Q: What is the starting design, and how does it sit on its target?

A: It is an antibody Fv against an HTH luxR-type domain-containing protein from a Cytophagales bacterium.

Target: MAYFRGKKEAGAALSNLSERELEIIKEIAVGGSSVDIAERLHLSAHTVRTHRRNILHKLGIKNTAELIHTAMENGWI

Starting design: VH: EVQLVESGGGLIQPGGSLRLSCAASGLTVSKYAMSWVRQAPGKGLEWVSVIRHDGITKYADSVKGRFTISRDNSKNTLYLQMNSLRAEDTAVYYCARFLAQDDSWGQGTLVTVSS VL: DIQMTQSPSSLSASVGDRVTITCQASQDIDDDLNWYQQKPGKAPKLLIYDADSLQTGVPSRFSGSGSGTDFTFTISSLQPEDIATYYCQQDESSSRTFGQGTRLEIK

The two are predicted to dock like this:
């Protein structure tokens, strides 16, 4: 069925995201900035920015607004 | 549609106190980082304070120790308690939600601190 | 707090001119820099996000560039409706500080 195949593709995209990356997406979706996320997750701001960039490249997404939209559509958040 | 409506501005003497309210509809205040930004007449925008979804608060140096940001989730309302007011606190105060490229701003409420 | 130093404070130019405004951050903010336009009596309007990305519905004569600490905002051909005050804002931190603004006027 087309819906289940779409879910399978979204599940494959989700399986490419690390547990840490998903945490960062959830923080972004509630207005978290890189410094805020770094404080909350006990990382450096440089590390958070690297994760944000890698998430965008991994998902083929250009910006944070598109990331939040994609995350909502796929139920990650 | 997200709407943010500020209220509670007015004329107050130096040393006085005032509480601003920002009533929200179309968003849940407790879910997001919520901010106050002010603009003195004829001057630029100045970030004042933020309350994060986790309840952590931050303040500009110019207001630290005098202003307190808070929220009442049952009323879906953001507050700014302003104590020990000074002439330089005179401004239009905006509440805002900054969420990636999806900004929401209120219309502002004027606070005038004058003898 | 991350301080944002914006230049110039005011600017007068003719219709059709290229206008350039600069912004410097007190520390590395990567590309977490926004540009806002504010007209009298109105809330600020986002034009440019992530230093160089154009917000939906914003004319292509507006652009931005830079990363790290030094950023530039450009209007390629000034139009009468571009009379406004322009602000940079960092969003590397939720302490989202602004530059002091640049008031743009038409000669």
């Amino acid at each position: 069925m087309a819906y289940f195949r779409g879910k399978k593709e979204a599940g494959a995209a989700l399986s490419n995201l690390s547990e840490r990356e998903l945490e960062i997406i959830k923080e972004i979706a509630v207005g978290g900035s890189s410094v805020d996320i770094a404080e909350r997750l006990h990382l450096s701001a440089h590390t958070v920015r690297t994760h944000r960039r890698n998430i965008l490249h991994k998902l083929g997404i250009k910006n944070t607004a598109e990331l939040i939209h994609t995350a909502m559509e796929n139920g990650w958040i | 549609e997200v709407q943010l409506v500020e209220s509670g501005g007015g004329l107050i003497q130096p040393g006085g106190s005032l509480r601003l309210s920002c009533a929200a509809s179309g968003l849940t205040v407790s879910k997001y980082a919520m901010s106050w930004v002010r603009q003195a007449p004829g001057k630029g925008l100045e970030w004042v304070s933020v309350i994060r979804h986790d309840g952590i608060t931050k303040y500009a140096d110019s207001v630290k120790g005098r202003f307190t940001i808070s929220r009442d989730n049952s009323k879906n309302t953001l507050y700014l308690q302003m104590n020990s007011l000074r002439a330089e606190d005179t401004a239009v105060y905006y509440c805002a939600r900054f969420l990636a490229q999806d900004d929401s701003w209120g219309q502002g409420t004027l606070v005038t601190v004058s003898s | 707090d991350i301080q944002m130093t914006q230049s110039p404070s005011s600017l007068s130019a003719s219709v059709g001119d290229r206008v350039t405004i600069t912004c410097q951050a007190s520390q590395d903010i990567d590309d977490d820099l926004n540009w806002y336009q504010q007209k009298p009596g109105k809330a600020p309007k986002l034009l440019i996000y992530d230093a160089d990305s154009l917000q939906t519905g914003v004319p292509s004569r507006f652009s931005g560039s830079g990363s790290g600490t030094d950023f530039t905002f450009t209007i390629s051909s000034l139009q009468p409706e571009d009379i406004a005050t322009y602000y940079c804002q960092q969003d590397e931190s939720s302490s989202r500080t602004f530059g002091q603004g640049t008031r743009l006027e038409i000669k």

HC and LC mark the heavy and light chains, each numbered sequentially. All structures and binding changes here are predicted, not measured.

HC Tyr32, Ala33 and His53 gather around target Val30. HC Arg52 and Lys58 form salt bridges with target Asp36 and Glu39, while LC Asp30 and Glu92 pair with target Arg49. LC Tyr49 and the third HC loop cover the target from Asn63 to Ile68.

Q: Determine whether predicted binding rises after HC Tyr32Phe/Asp54Glu/Leu99Lys.

A: No, it falls sharply. Phe32 still rests against target Val30, but Glu54 loses the salt bridge Asp54 makes with target Arg40. Lys99 keeps target Ile68 and gives up Ala29. A charge may suit that nonpolar patch poorly, though no single mutation can be blamed.

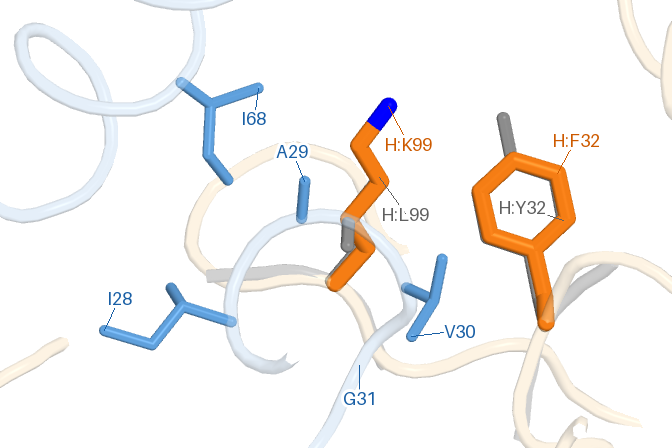
HC Leu99Lys and Tyr32Phe near target Ala29, Val30 and Ile68, with old side chains gray, new ones orange and target residues blue. The close-ups each come from a single predicted structure, whose polar contacts are dashed; a bond that most other predictions lack is treated as absent in the text.

Q: Is the binder expected to bind better with HC Asp54Tyr/Leu99Val and LC Asp32Tyr?

A: Yes, better. HC Tyr54 lies against target Arg40 in place of the salt bridge. LC Tyr32 meets target Arg49 and Arg52 and hydrogen-bonds to the latter, where aspartate only grazed the surface. HC Val99 loosens its hold on target Ala29 and Ile68, while HC Ala33 gains target Gly31. Aromatic rings suit arginine's flat face, which may explain the gain, but the credit is shared. All three mutations carry forward as the reference.

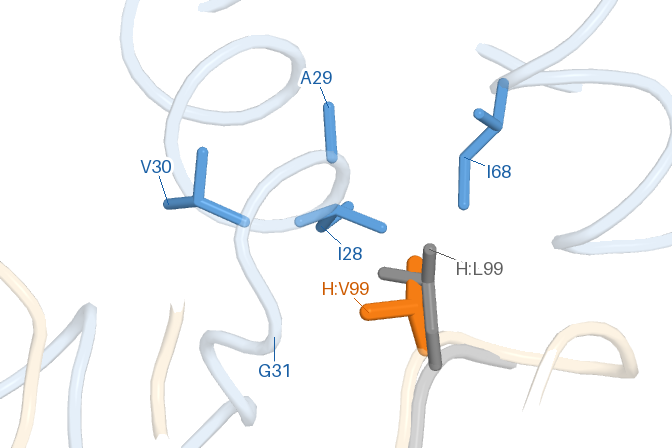
HC Leu99Val beside target Ile28 through Gly31 and Ile68.

Q: Real talk, is LC Asp91Tyr bad news for predicted binding?

A: Yes, it suffers badly. Aspartate only skims target Ser33, and the ring adds just glancing contacts. LC Asp31 and Tyr32 find new partners, but LC Arg96 loses its hydrogen bond to the target's Gly31 backbone. The aspartate may help organize its neighbors.

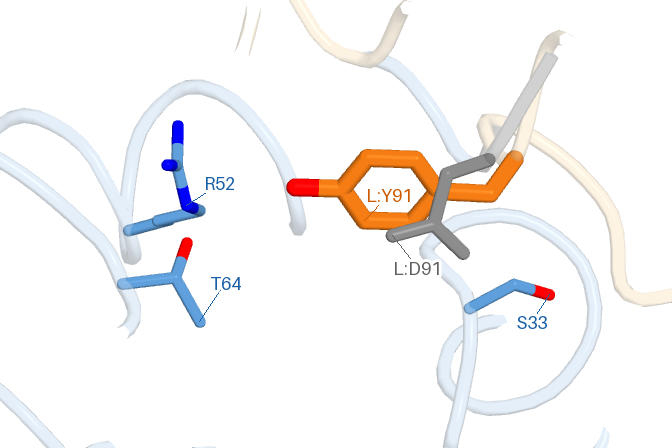
LC Asp91Tyr near target Ser33, Arg52 and Thr64.

Q: Tell me whether the HC Arg52Leu/Tyr54Phe and LC Tyr32Glu variant gains or loses predicted affinity.

A: It loses a great deal. HC Leu52 still touches target Asp36 but cannot form salt bridges with it or Glu39. LC Glu32 trades the ring's contacts with target Arg49 and Arg52 for a hydrogen bond to Ser34. HC Phe54 stays against target Arg40, so the other two mutations are likelier causes.

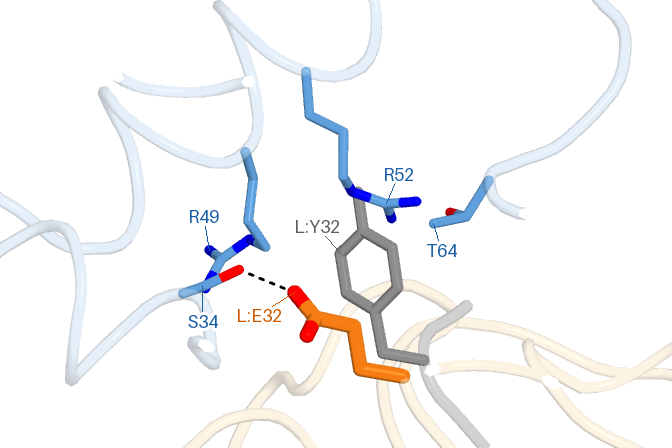
LC Tyr32Glu among target Ser34, Arg49, Arg52 and Thr64.

Q: Determine whether modelled binding rises after LC Asp91Leu.

A: No, it drops steeply. Leucine brushes target Ser33 much as aspartate does, but the surroundings shift: LC Tyr49 loses target Asn63, LC Asp50 its hydrogen bond to target Thr64, and LC Glu92 its packing against target Val35. Since tyrosine also fares poorly, this spot seems to favor a small, polar or acidic residue.

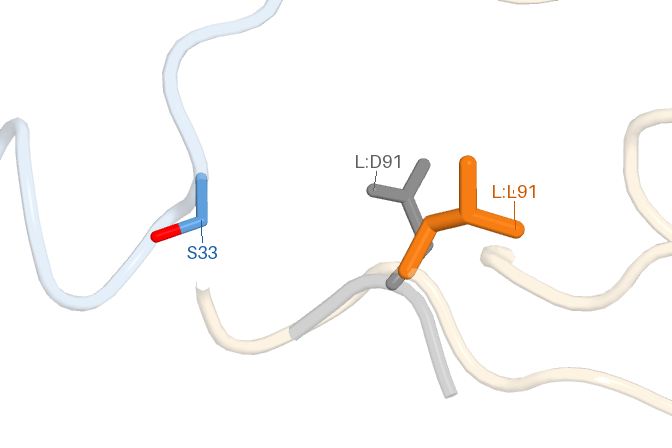
LC Asp91Leu next to target Ser33.

Q: Does the binder bind better in the prediction with HC His53Arg?

A: No, worse. Arginine reaches target Glu27 for a salt bridge but gives up histidine's contact with Val30, which HC Lys31 picks up. An exposed ion pair competes with water and may be worth less than a ring against valine.

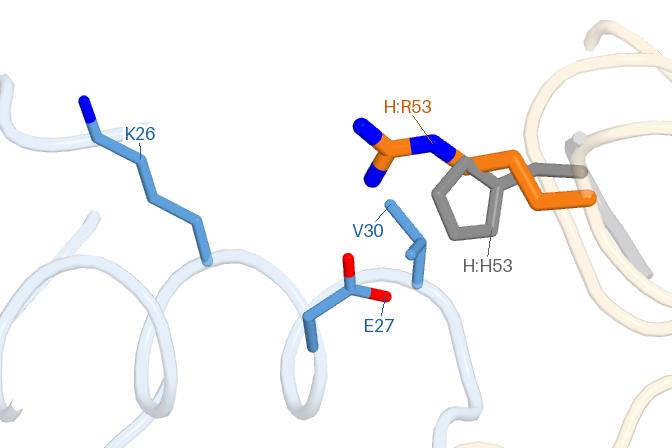
HC His53Arg near target Lys26, Glu27 and Val30.

Q: Real talk, does HC Lys31Trp hurt predicted binding?

A: Yes, binding suffers. Lysine and tryptophan both merely graze target Val30, so the large ring buys no new packing. The contacts don't explain the loss itself.

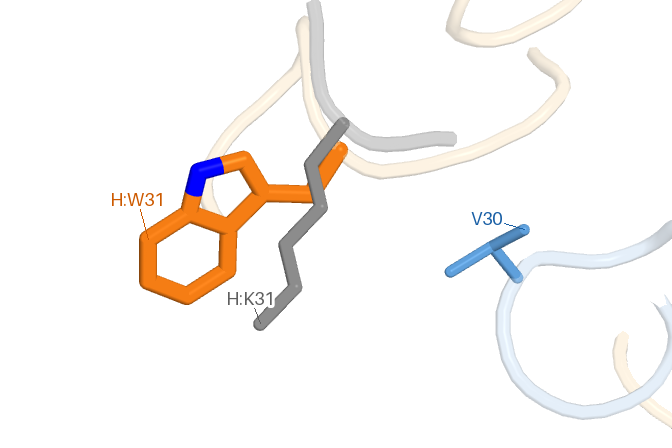
HC Lys31Trp beside target Val30.

Q: Tell me whether the LC Glu92Leu variant gains or loses computed affinity.

A: It loses heavily. Leucine keeps the backbone hydrogen bonds to target Ser34 and Val35 and still leans on Val35, but the salt bridge and packing with target Arg49 vanish. HC Ala100 also slips off target Ala65. The acidic tip apparently matters beside this arginine.

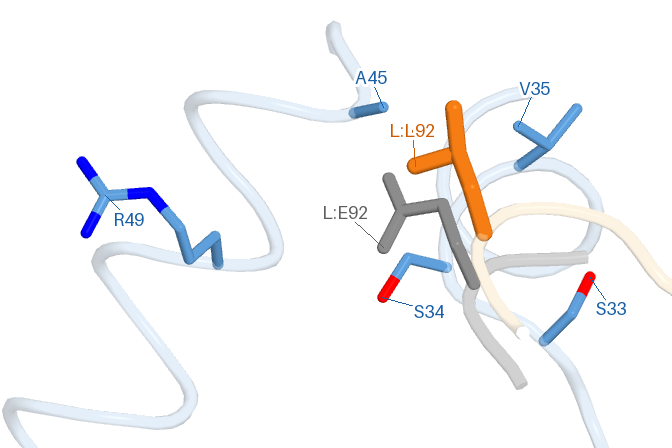
LC Glu92Leu near target Ser33, Ser34, Val35, Ala45 and Arg49.

Q: Determine whether predicted binding rises after HC Lys31Ala and LC Tyr32Asn/Glu92Val.

A: No, it falls far, and the variant has no reliable placement on the target, so its contacts are unknown. In the reference, HC Lys31 is peripheral, while LC Tyr32 and Glu92 both engage target Arg49. Removing ring and acid together plausibly undoes that patch.

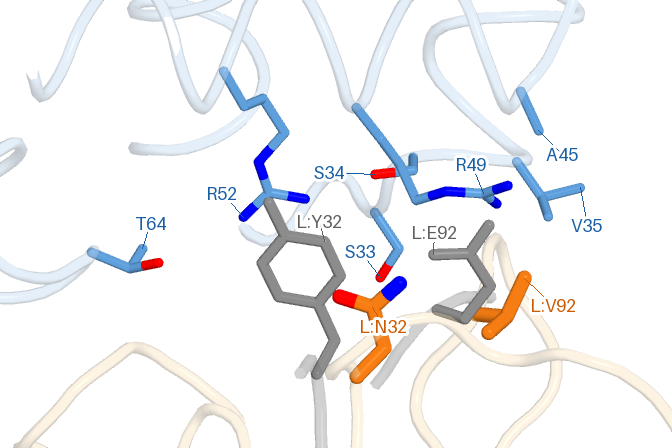
LC Glu92Val and Tyr32Asn laid onto the reference pose near target Val35, Arg49 and Arg52.

Q: Is binding expected to be better with HC Ala33Gly/Arg52Gly and LC Ser93Ile?

A: No, much worse, and how the variant sits is uncertain. In the reference, HC Ala33 meets target Val30 and Gly31, HC Arg52 pairs with target Asp36 and Glu39, and LC Ser93 touches target Val35. The glycines remove a charge and could loosen the loops, while isoleucine might crowd the valine. These effects can't be separated.

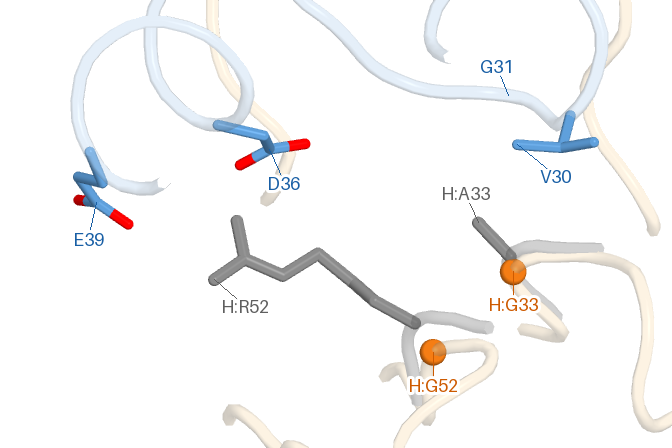
HC Arg52Gly and Ala33Gly laid onto the reference pose near target Val30, Gly31, Asp36 and Glu39.

Q: Real talk, is HC Tyr32Leu bad news for modelled binding?

A: Yes, very bad. Leucine still contacts target Val30. Elsewhere, HC Ala100 loses target Ala65 and HC Tyr54 gains a hydrogen bond to target Arg40. Tyrosine may brace the neighboring loops, but these small shifts hardly account for so large a loss.

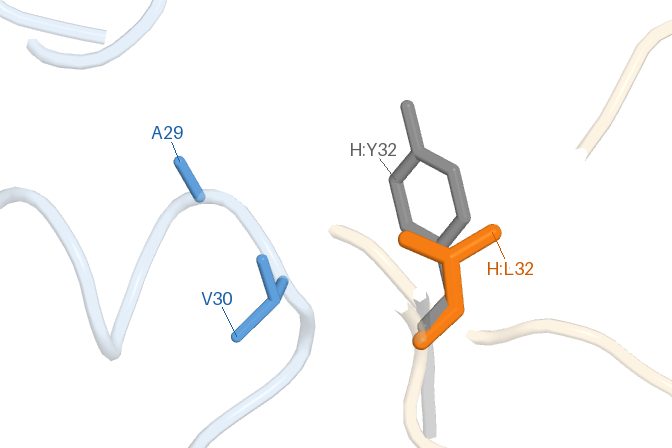
HC Tyr32Leu beside target Ala29 and Val30.

Q: Tell me whether the HC Arg52Asn/Ala100Asp/Gln101Ser variant gains or loses predicted affinity.

A: It loses a lot, with no dependable bound arrangement to inspect. Asparagine removes the charge facing target Asp36 and Glu39. Aspartate puts a charge where alanine nestles against target Thr64 and Ala65, and serine may be too short to replace glutamine against Ala65. Any of these could contribute.

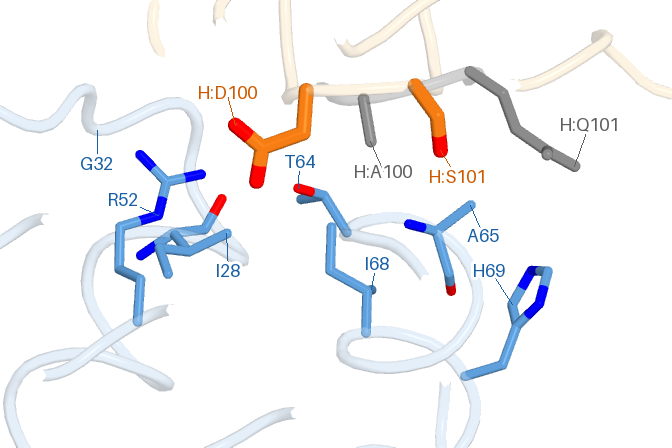
HC Ala100Asp and Gln101Ser laid onto the reference pose near target Thr64, Ala65 and Ile68.

Q: Determine whether computed binding rises after HC Phe98Trp.

A: No, it falls sharply. Either ring makes only faint contact with target Gly31, so the contacts offer no explanation. The larger ring might disturb the antibody's own packing.

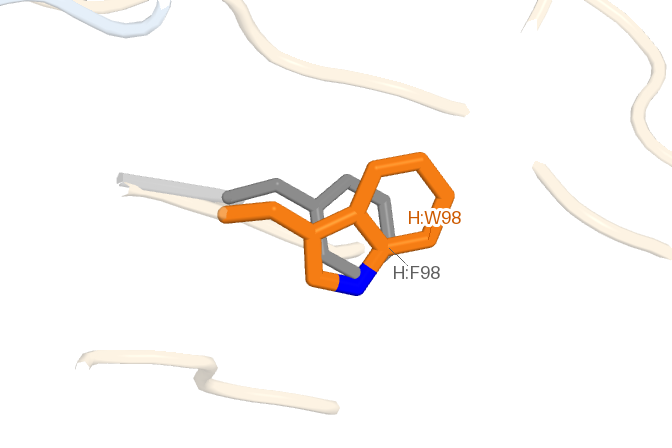
HC Phe98Trp, with no target residue close enough to draw.

Q: Is the binder predicted to bind better with LC Ser94Lys?

A: No, far worse, and its position on the target becomes unclear. Serine hydrogen-bonds to target Asp36. Although lysine complements that charge, it may be too long for the space, and HC Arg52 and Lys58 already supply positive charge there.

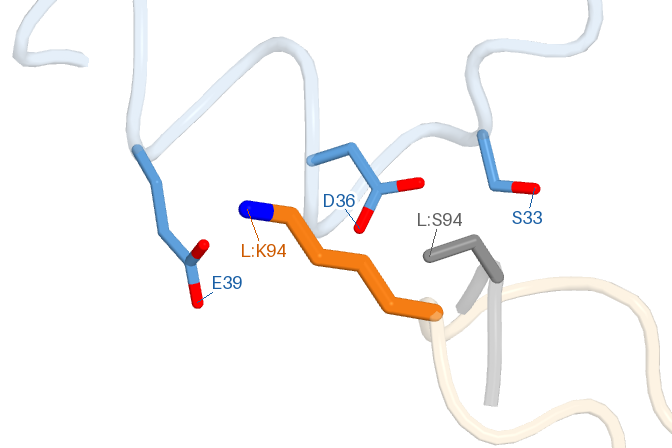
LC Ser94Lys laid onto the reference pose near target Ser33, Asp36 and Glu39.

Q: Real talk, is HC Arg52Lys bad news for predicted binding?

A: No, it's neutral news. Lysine preserves the packing against target Asp36 and the salt bridges with Asp36 and Glu39. Positive charge seems to be what counts, consistent with the losses in the mixed variants carrying leucine, glycine or asparagine here. The reference keeps arginine.

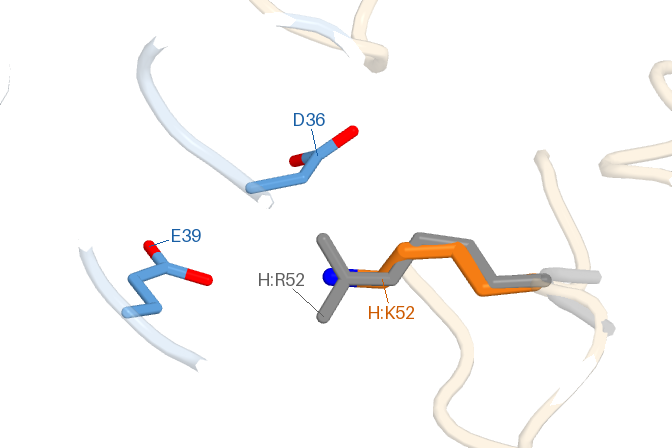
HC Arg52Lys facing target Asp36 and Glu39.

Q: Tell me whether the HC His53Asp and LC Asp91Glu/Arg96Ile variant gains or loses modelled affinity.

A: It loses greatly, and no trustworthy complex emerges. HC Asp53 replaces the ring against target Val30 with a charge, LC Glu91 lengthens a sensitive side chain, and LC Ile96 cannot supply arginine's hydrogen bond to the target's Gly31 backbone. Their separate costs are unknown.

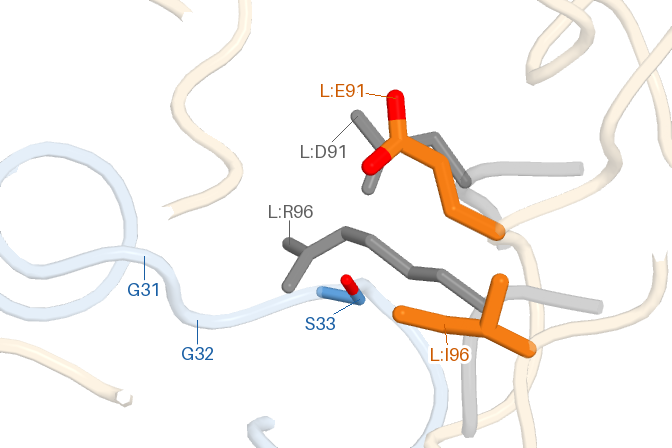
LC Arg96Ile and Asp91Glu laid onto the reference pose near target Gly31, Gly32 and Ser33.

Q: Determine whether predicted binding rises after LC Tyr49Phe.

A: Yes, it rises. This framework position lies against target Asn63 and Ala65 with either ring, so the contacts don't show why. Perhaps tyrosine's hydroxyl sheds water without finding a partner. This variant becomes the reference.

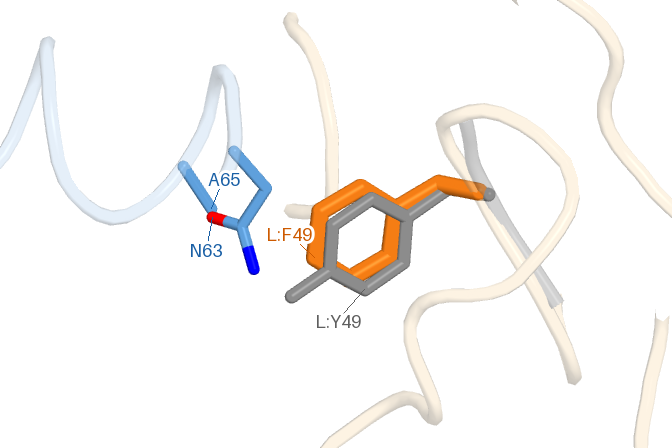
LC Tyr49Phe beside target Asn63 and Ala65.

Q: Which design comes out best overall?

A: The one carrying HC Asp54Tyr/Leu99Val and LC Asp32Tyr/Tyr49Phe. It is predicted to bind far better than the start, with a confidently modelled interface.

Final design: VH: EVQLVESGGGLIQPGGSLRLSCAASGLTVSKYAMSWVRQAPGKGLEWVSVIRHYGITKYADSVKGRFTISRDNSKNTLYLQMNSLRAEDTAVYYCARFVAQDDSWGQGTLVTVSS VL: DIQMTQSPSSLSASVGDRVTITCQASQDIDDYLNWYQQKPGKAPKLLIFDADSLQTGVPSRFSGSGSGTDFTFTISSLQPEDIATYYCQQDESSSRTFGQGTRLEIK

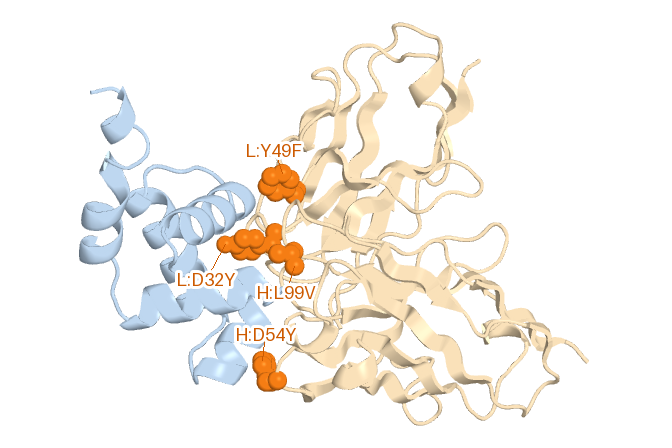
The whole final complex, with the target pale blue, the binder pale orange and side chains that differ from the start as orange spheres.

Q: What does this target want from a binder?

A: The predictions favor matching each charged patch. Target Asp36 and Glu39 take a positive residue at HC 52, arginine or lysine, alongside HC Lys58 and a small hydrogen-bonding serine at LC 94. Target Arg49 takes the acid of LC Glu92, supported by LC Asp28 and Asp30. Tyrosines at LC 32 and HC 54 lie against target arginines, though their benefit appears only together with HC Val99.

Around target Val30, the favored residues are HC Tyr32 and His53, with HC Ala33 bonding backbone to backbone. Target Asn63 through Ala65 suit a plain aromatic ring at LC 49 and sit against the small HC Ala100.

The predictions argue against stripping charge from HC 52 or LC 92, putting lysine at LC 94, and adding bulk at HC 31, HC 98 or LC 91. Those last positions hardly reach the target, yet every replacement tried there comes with weaker predicted binding.